Student: What is the target, and where does the binder sit on it?

Tutor: It is a glutaredoxin domain-containing protein from Gammaproteobacteria. The site spans a largely hydrophobic helix near its N-terminus and a neighbouring patch of the glutaredoxin domain, made mostly of loops.

Student: Here is the target sequence: MNIRKIKKYLLPTLLYGAVAYSLFFIYQDQIRVLTQEVSAREIDPQCDIIMYTTADCPYCKKAKKYLASQGAQWCEKDIEWSDEDMAMFRKLGGKGTPLTIIGNQVIGGYVKSRFDQALQQLK

And here is the starting design, a 90-residue minibinder: SDAAELARLLRESARLARKILKLATRYKNLKNEVDAKEANYIPLPEYAKGATGDSPAELREQMRKTMAVAMATMIEHIRVNQRIEAIANA

A model of the two together, with the target as the first chain:
């Protein structure tokens, strides 16, 4: 690539790259939300509900207590014990625990109303 | 001279670019903390950077202020870059 091609393509990238990257970085989650439907059974055919957890997770305790109170059964996947479970957790957009899949609904955190809605649809 | 002015503008453009990147990082750290608090999850370490423990309302105000400064900085950066292009293309 000669100097004229370097100036033609690299100068605008250097001048505006930070703005473009920063806007993408700020809004990437909103862009990505349009994309994925996954079910618990696609990940593990024996599980209608999967909860991704860690050992020290107070909201996981609350979520499990709530699911038990509703008569639900779930498969627990500890992301600190399995590279495969950590990889799937990240692929699902997980940023922290719990991340729960109820049927085909991926729920970040313990949000009772979303648990209720997803449990109703599972039946 | 045009060469001296161009050198000055390029340095200013780089300074503004670094400021924009820092502001974007701060905004994302604030959003990660807000999201964790509102959705009741414990963030992994990479999503807990810069956490302050402030309330969601305080964090959202900080997000608003950070975005306002970021947008103003982006506008100034674009203006500086337009002057660079005018000199380089003259």
């Amino acid at each position: 690539m000669n100097i004229r091609k370097i100036k033609k393509y690299l100068l605008p990238t250097l001048l505006y790259g930070a703005v473009a990257y920063s806007l993408f970085f700020i809004y990437q989650d909103q862009i990505r939300v349009l994309t994925q439907e996954v079910s618990a059974r696609e990940i593990d055919p024996q599980c209608d509900i999967i909860m991704y957890t860690t050992a020290d997770c107070p909201y996981c305790k609350k979520a499990k207590k709530y699911l038990a109170s509703q008569g639900a059964q779930w498969c627990e996947k500890d992301i600190e014990w399995s590279d495969e479970d950590m990889a799937m957790f990240r692929k699902l957009g997980g940023k922290g625990t719990p991340l729960t899949i109820i049927g085909n609904q991926v729920i970040g955190g313990y949000v009772k109303s979303r648990f209720d809605q997803a449990l109703q649809q599972l039946k | 001279s045009d060469a001296a002015e161009l050198a000055r503008l390029l340095r200013e453009s780089a300074r503004l670019a670094r400021k924009i990147l820092k502001l974007a990082t701060r905004y994302k750290n604030l959003k990660n903390e807000v999201d964790a608090k509102e959705a009741n999850y414990i963030p992994l370490p990479e999503y807990a950077k810069g956490a302050t423990g402030d309330s969601p309302a305080e964090l959202r105000e900080q997000m608003r202020k950070t975005m306002a400064v970021a947008m103003a900085t982006m506008i100034e950066h674009i203006r500086v870059n337009q002057r660079i292009e005018a000199i380089a293309n003259a």

How is each edit judged?

Tutor: Each trial alters the running best and is compared with it. All structures and changes in binding are computed, and none has been checked by measurement.

Student: What happens with L21F, in the binder's first helix?

Tutor: It ranks lower. Leu21 rests against the target's Ala18 and Tyr21, whereas phenylalanine lies against Ser22 and Ile26. The binder's Ala24 and Tyr27 both lose hold of the target's Ile26, so the ring may be displacing its neighbours.

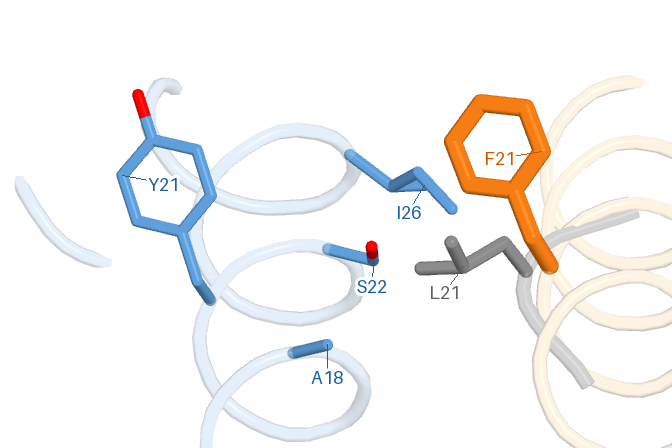
L21F is shown with target residues Ala18, Tyr21, Ser22 and Ile26, the old side chain in gray, the new in orange and the target in blue. In every panel, a dashed line is a polar contact in that particular model; the text follows the consensus of the predictions, so the two can differ.

Student: And Y41N, in the loop between the binder's helices?

Tutor: That is a large predicted loss. Tyr41 lies across the target's Lys95, Gly96, Thr97 and Gly109, and with asparagine the complex cannot be modelled reliably. Glycines leave backbone exposed for a flat ring to cover, which a small amide probably cannot do.

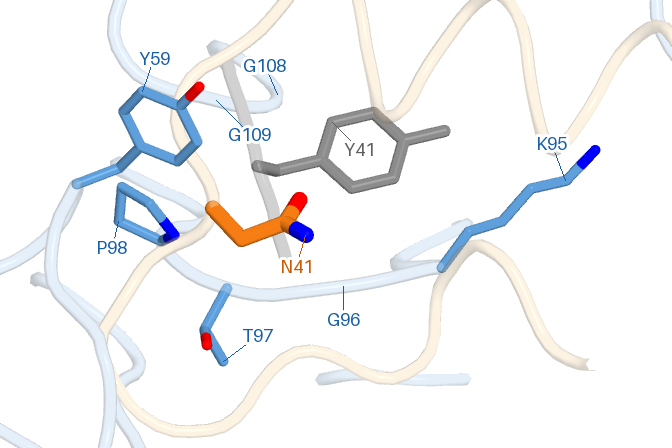
Y41N is overlaid on the earlier design's pose, near target residues Lys95, Gly96, Thr97 and Gly109.

Student: What about I42W together with Y47W?

Tutor: The pair is predicted to bind far worse. In the binder's loop, Ile42 contacts the target's Pro58 and Tyr59 and forms a backbone hydrogen bond with Thr97, while Tyr47 leans on the target's Lys95. The variant has no dependable placement. Tryptophan may be too bulky, but neither edit can be singled out.

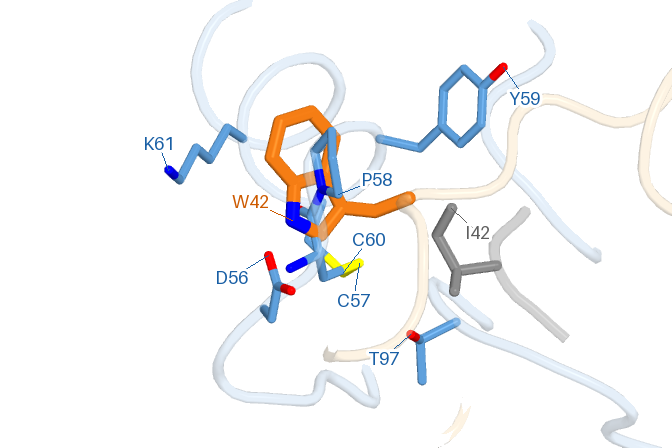
I42W is overlaid on the earlier design's pose, beside target residues Pro58, Tyr59 and Thr97.

Student: How does Y47S do by itself?

Tutor: It comes out far behind in the prediction, and its position on the target becomes uncertain. The tyrosine ring can lie along the long side chain of the target's Lys95, and serine is presumably too short to replace that contact.

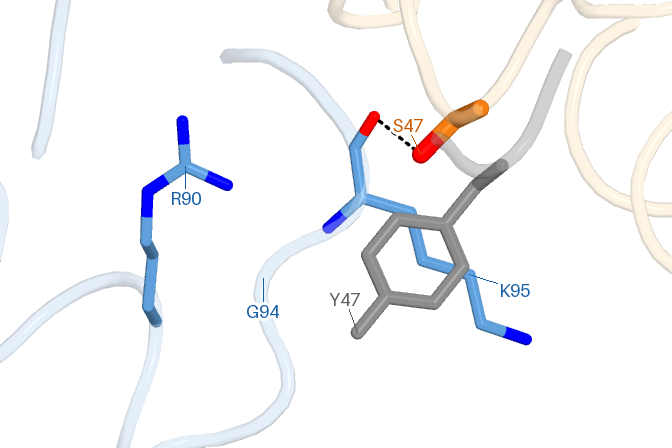
Y47S is shown with target residues Arg90, Gly94 and Lys95.

Student: What does N40I do, in the same loop?

Tutor: It makes a much poorer predicted binder, with no trustworthy model of the complex. Asn40 sits against the target's Tyr59 and Tyr110 and hydrogen-bonds to the Tyr110 backbone. Isoleucine has no polar side-chain group, and its branching may also strain the loop.

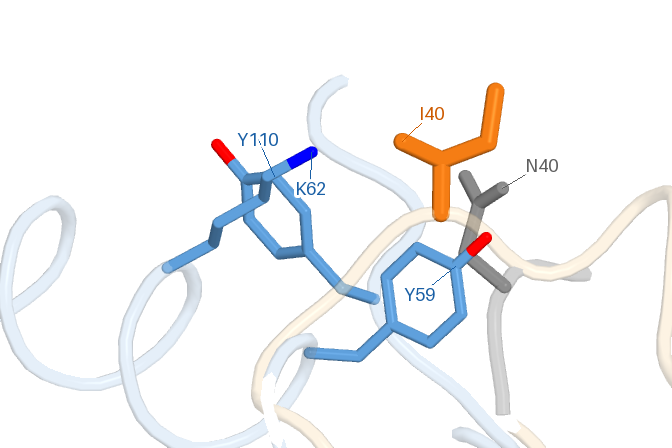
N40I is overlaid on the earlier design's pose, near target residues Tyr59, Lys62 and Tyr110.

Student: And A39N, at the end of the first helix?

Tutor: It ranks higher and becomes the running best. Like alanine, Asn39 forms a backbone hydrogen bond with the target's Tyr110, but it also reaches Val111. That modest extension plausibly explains the result, even though the binder's Leu44 loses touch with the target's Met86.

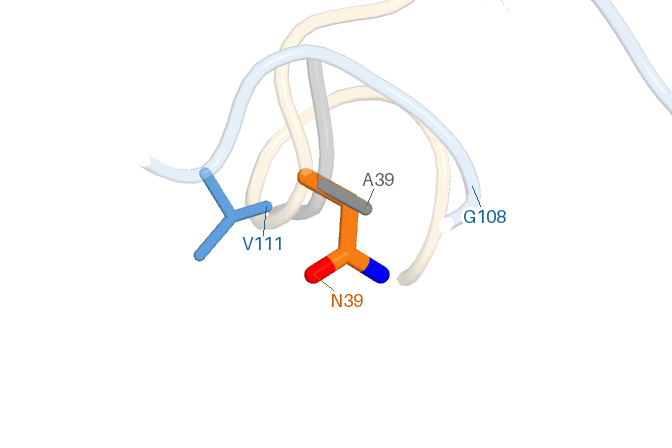
A39N is shown with target residues Gly108 and Val111.

Student: What about E85I, in the second helix?

Tutor: It ranks about the same, so Glu85 stays. Glutamate lies against the target's Leu15 and Tyr16 and hydrogen-bonds to the latter. Isoleucine gives up the bond but touches both residues and adds Pro12, apparently an even trade.

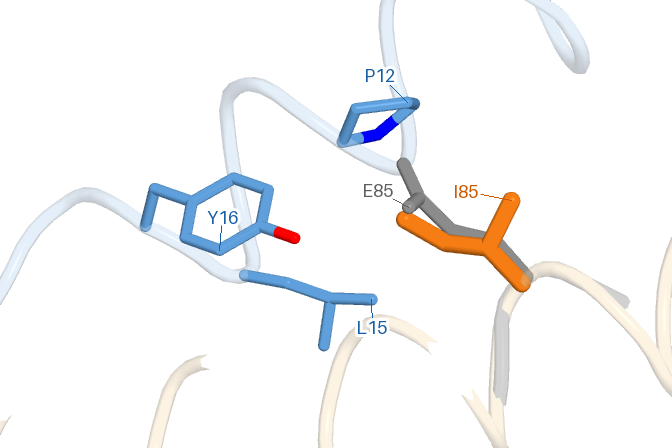
E85I is shown with target residues Pro12, Leu15 and Tyr16.

Student: What comes of N39F?

Tutor: A predicted loss. Phenylalanine keeps the backbone bond to the target's Tyr110 and the contact with Val111, and extends to Arg114. The contacts do not explain the drop, though a small polar group may suit this spot better than a large oily ring.

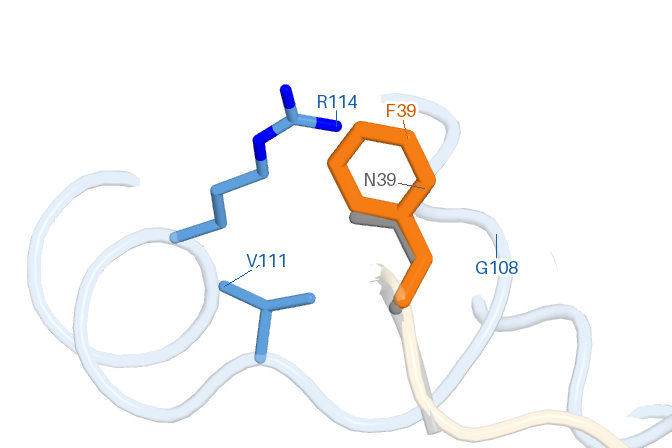
N39F is shown with target residues Gly108, Val111 and Arg114.

Student: And K31Q, in the first helix?

Tutor: It comes out ahead in the prediction and is carried forward. Lys31 only grazes the target's Asp29 and Gln30, and glutamine brushes these and Ile26. Nearby, the binder's Lys28 trades a hydrogen bond to the target's Phe25 backbone for a salt bridge with Asp29, a pairing also seen in the starting design. Removing a neighbouring positive charge may help Lys28 settle, but the evidence is indirect.

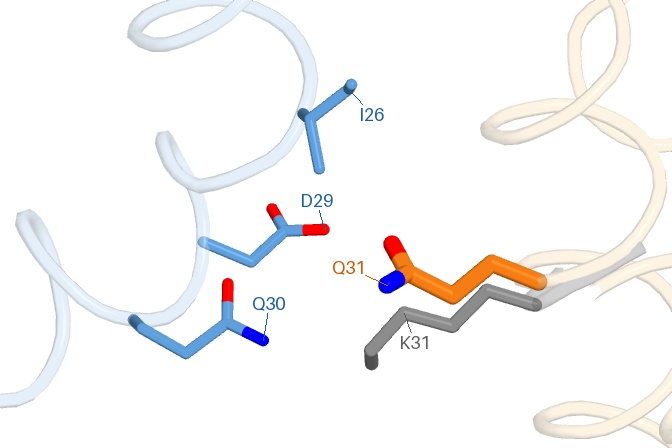
K31Q is shown with target residues Ile26, Asp29 and Gln30.

Student: How does E85I fare on this running best?

Tutor: There is no appreciable predicted change, and it is not kept. Isoleucine contacts the target's Pro12 and Leu15, this time leaving Tyr16 altogether. Glutamate's hydrogen bond to Tyr16 therefore seems replaceable.

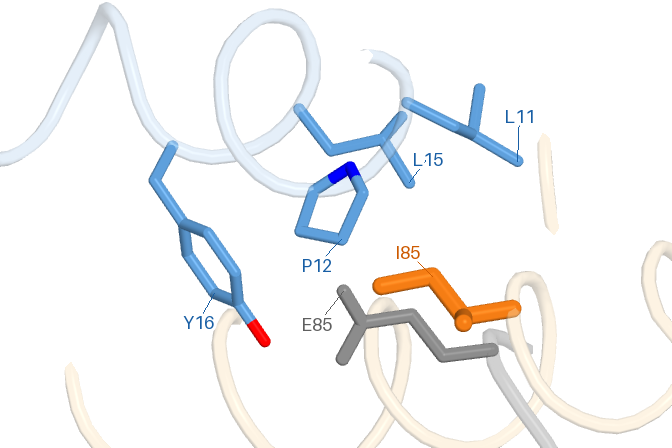
E85I is shown with target residues Leu11, Pro12, Leu15 and Tyr16.

Student: What about L44F with R79E?

Tutor: Together they are predicted to bind better, and both join the running best. In the binder's loop, Leu44 touches the target's Phe89 and forms a backbone hydrogen bond with Lys95. Phe44 keeps both and also rests against the target's Ile79, Lys95 and Gly96, apparently filling a partly hydrophobic hollow. The binder's position 79, in the second helix, makes no lasting contact as arginine or glutamate. The ring is the more visible explanation, but the charge reversal could contribute, and neither edit is tried alone.

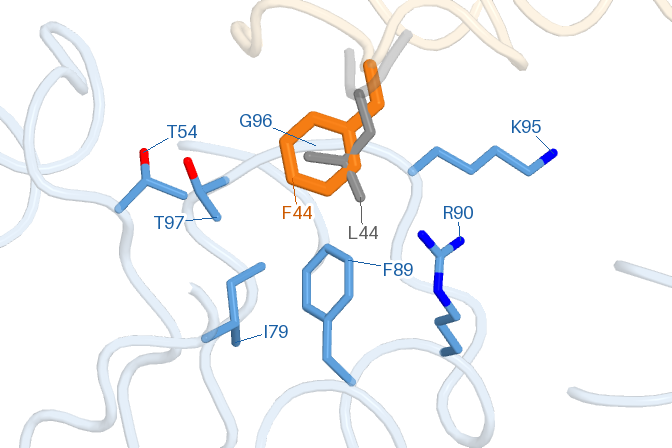
L44F is shown with target residues Ile79, Phe89, Lys95 and Gly96.

Student: And I20E combined with E85P?

Tutor: That variant ranks lower. Ile20, in the first helix, skims the target's Ala18, Val19 and Ser22, while glutamate lies against Val19 and hydrogen-bonds to its backbone. Pro85 loses glutamate's contacts with the target's Leu15 and Tyr16. Either a charge beside an oily surface or a proline disturbing the helix could be responsible.

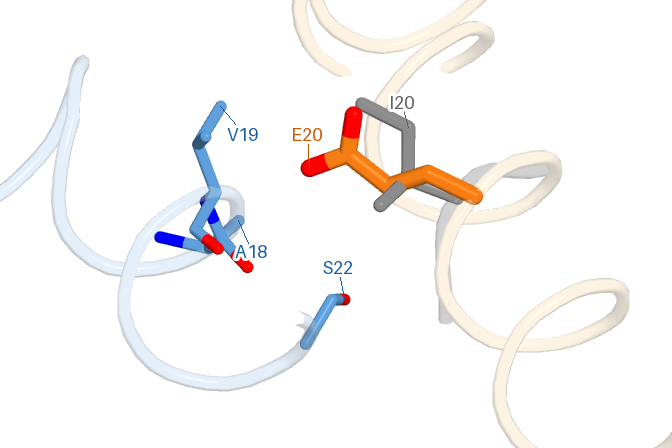
I20E is shown with target residues Ala18, Val19 and Ser22.

Student: What does I20F do alone?

Tutor: It comes out behind in the prediction. The ring makes firmer contact than isoleucine, meeting the target's Val19, Ser22 and Leu23. However, the binder's Leu21 loses the target's Tyr21, and the binder's Ile78 and Glu85 lose Tyr16. Added bulk may shift the target helix away from its other partners.

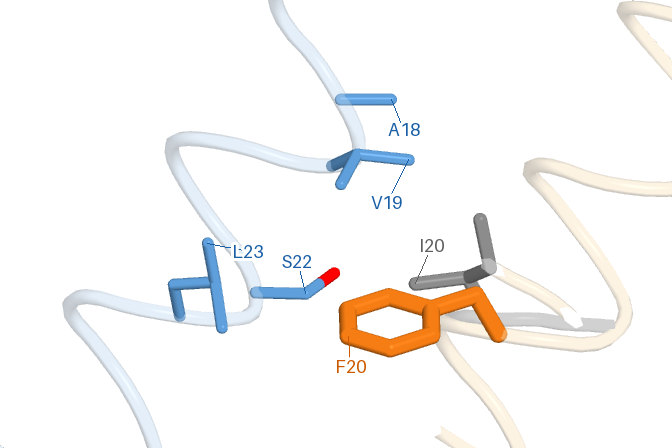
I20F is shown with target residues Ala18, Val19, Ser22 and Leu23.

Student: How about Y41R?

Tutor: It ranks far lower, and no reliable arrangement emerges. Tyr41 covers the target's Lys95, Gly96 and Gly109, where arginine would bring positive charge close to the lysine. Since neutral asparagine also fares badly, the missing ring is the likelier shared cause.

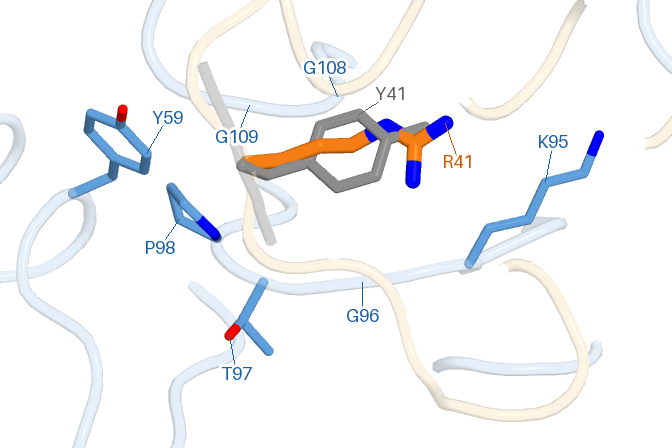
Y41R is overlaid on the earlier design's pose, near target residues Lys95, Gly96 and Gly109.

Student: What happens with N39F on the present running best?

Tutor: The predicted loss is large this time. Phe39 retains asparagine's contacts with the target's Tyr110 and Val111 but adds none. Farther back along the helix, the binder's Leu21 moves from the target's Tyr21 to Ser22 and Leu23, and the binder's Ala24 loses Ser22 and Ile26. This suggests a shift in how the helices meet, though its cause is unclear.

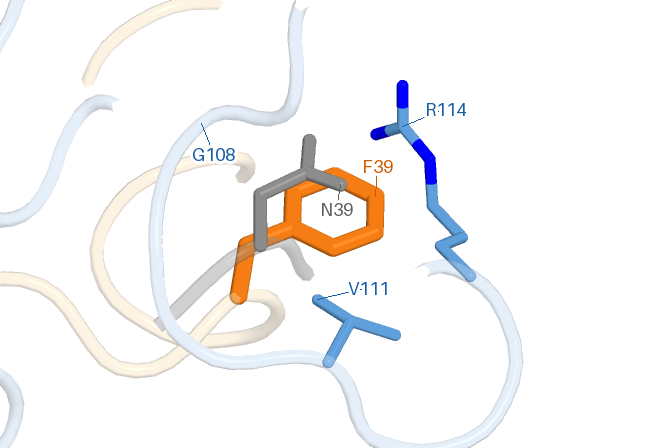
N39F is shown with target residues Gly108, Val111 and Arg114.

Student: And M74L, in the second helix?

Tutor: It is a poorer predicted binder. Met74 spans the target's Val19 and Leu23, while leucine reaches only Val19. The binder's Met67 also loses the target's Ile26, and the binder's Ile78 and Glu85 lose Tyr16. Methionine's length and flexibility seem to matter beyond its being hydrophobic.

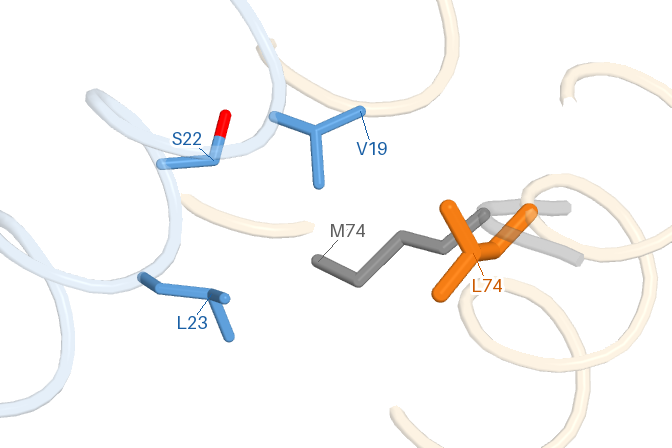
M74L is shown with target residues Val19, Ser22 and Leu23.

Student: What about L10M with E38D, both in the first helix?

Tutor: The ranking is essentially unchanged, and neither is kept. Met10 sits more fully against the target's Leu15 than leucine does, while Asp38, like glutamate, hardly reaches the target's Val111. Both are conservative edits at the margins of the interface, which may be why the pair matters little.

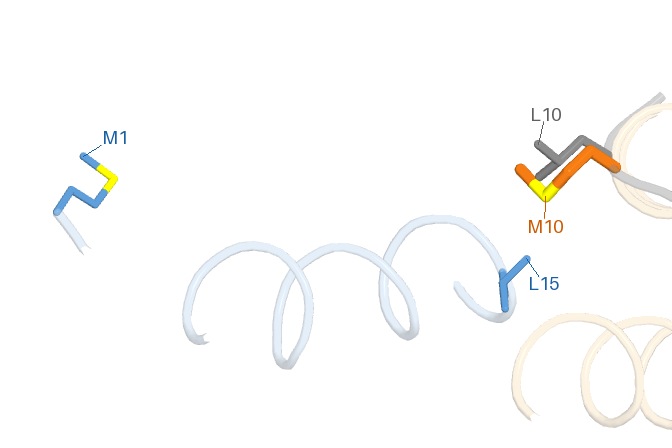
L10M is shown with target residues Met1 and Leu15.

Student: Which design is the best overall?

Tutor: The one carrying A39N, K31Q, L44F and R79E. It ranks far higher than the start, and its interface is modelled with confidence. Its sequence is: SDAAELARLLRESARLARKILKLATRYKNLQNEVDAKENNYIPFPEYAKGATGDSPAELREQMRKTMAVAMATMIEHIEVNQRIEAIANA

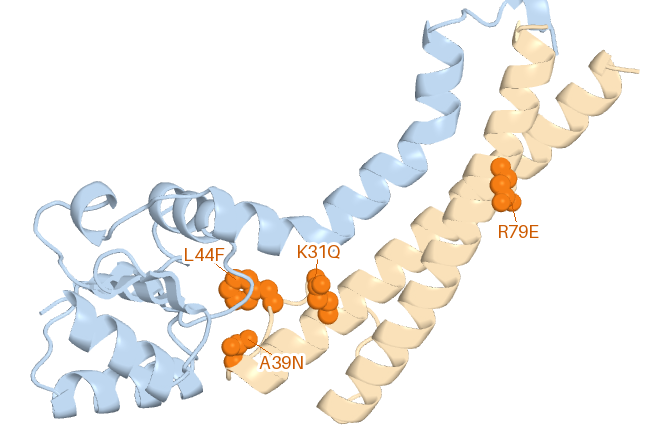
The whole final complex is shown with the target in pale blue, the binder in pale orange and the side chains that differ from the start as orange spheres.

Student: So what does this target want from a binder?

Tutor: The predictions favor a closely fitted loop on the glutaredoxin domain. The binder's Asn40 supplies hydrogen bonding at the target's Tyr110, Tyr41 covers the target's exposed glycines, and Tyr47 lies along its Lys95. Each single replacement tried at these positions is a large predicted loss. They also favor asparagine over alanine or phenylalanine at binder position 39 and neutral glutamine over lysine at 31. Phe44 against the target's Phe89 is favored too, with the caveat that it arrives alongside Glu79.

Along the target's hydrophobic helix, they favor keeping the binder's Ile20 and Leu21 aliphatic and the long, flexible Met74, while position 85 accepts glutamate or isoleucine. They argue against phenylalanine at binder positions 20, 21 and 39, and against the pairings of Trp42 with Trp47 and Glu20 with Pro85. An added contact is a poor guide when established ones are lost elsewhere.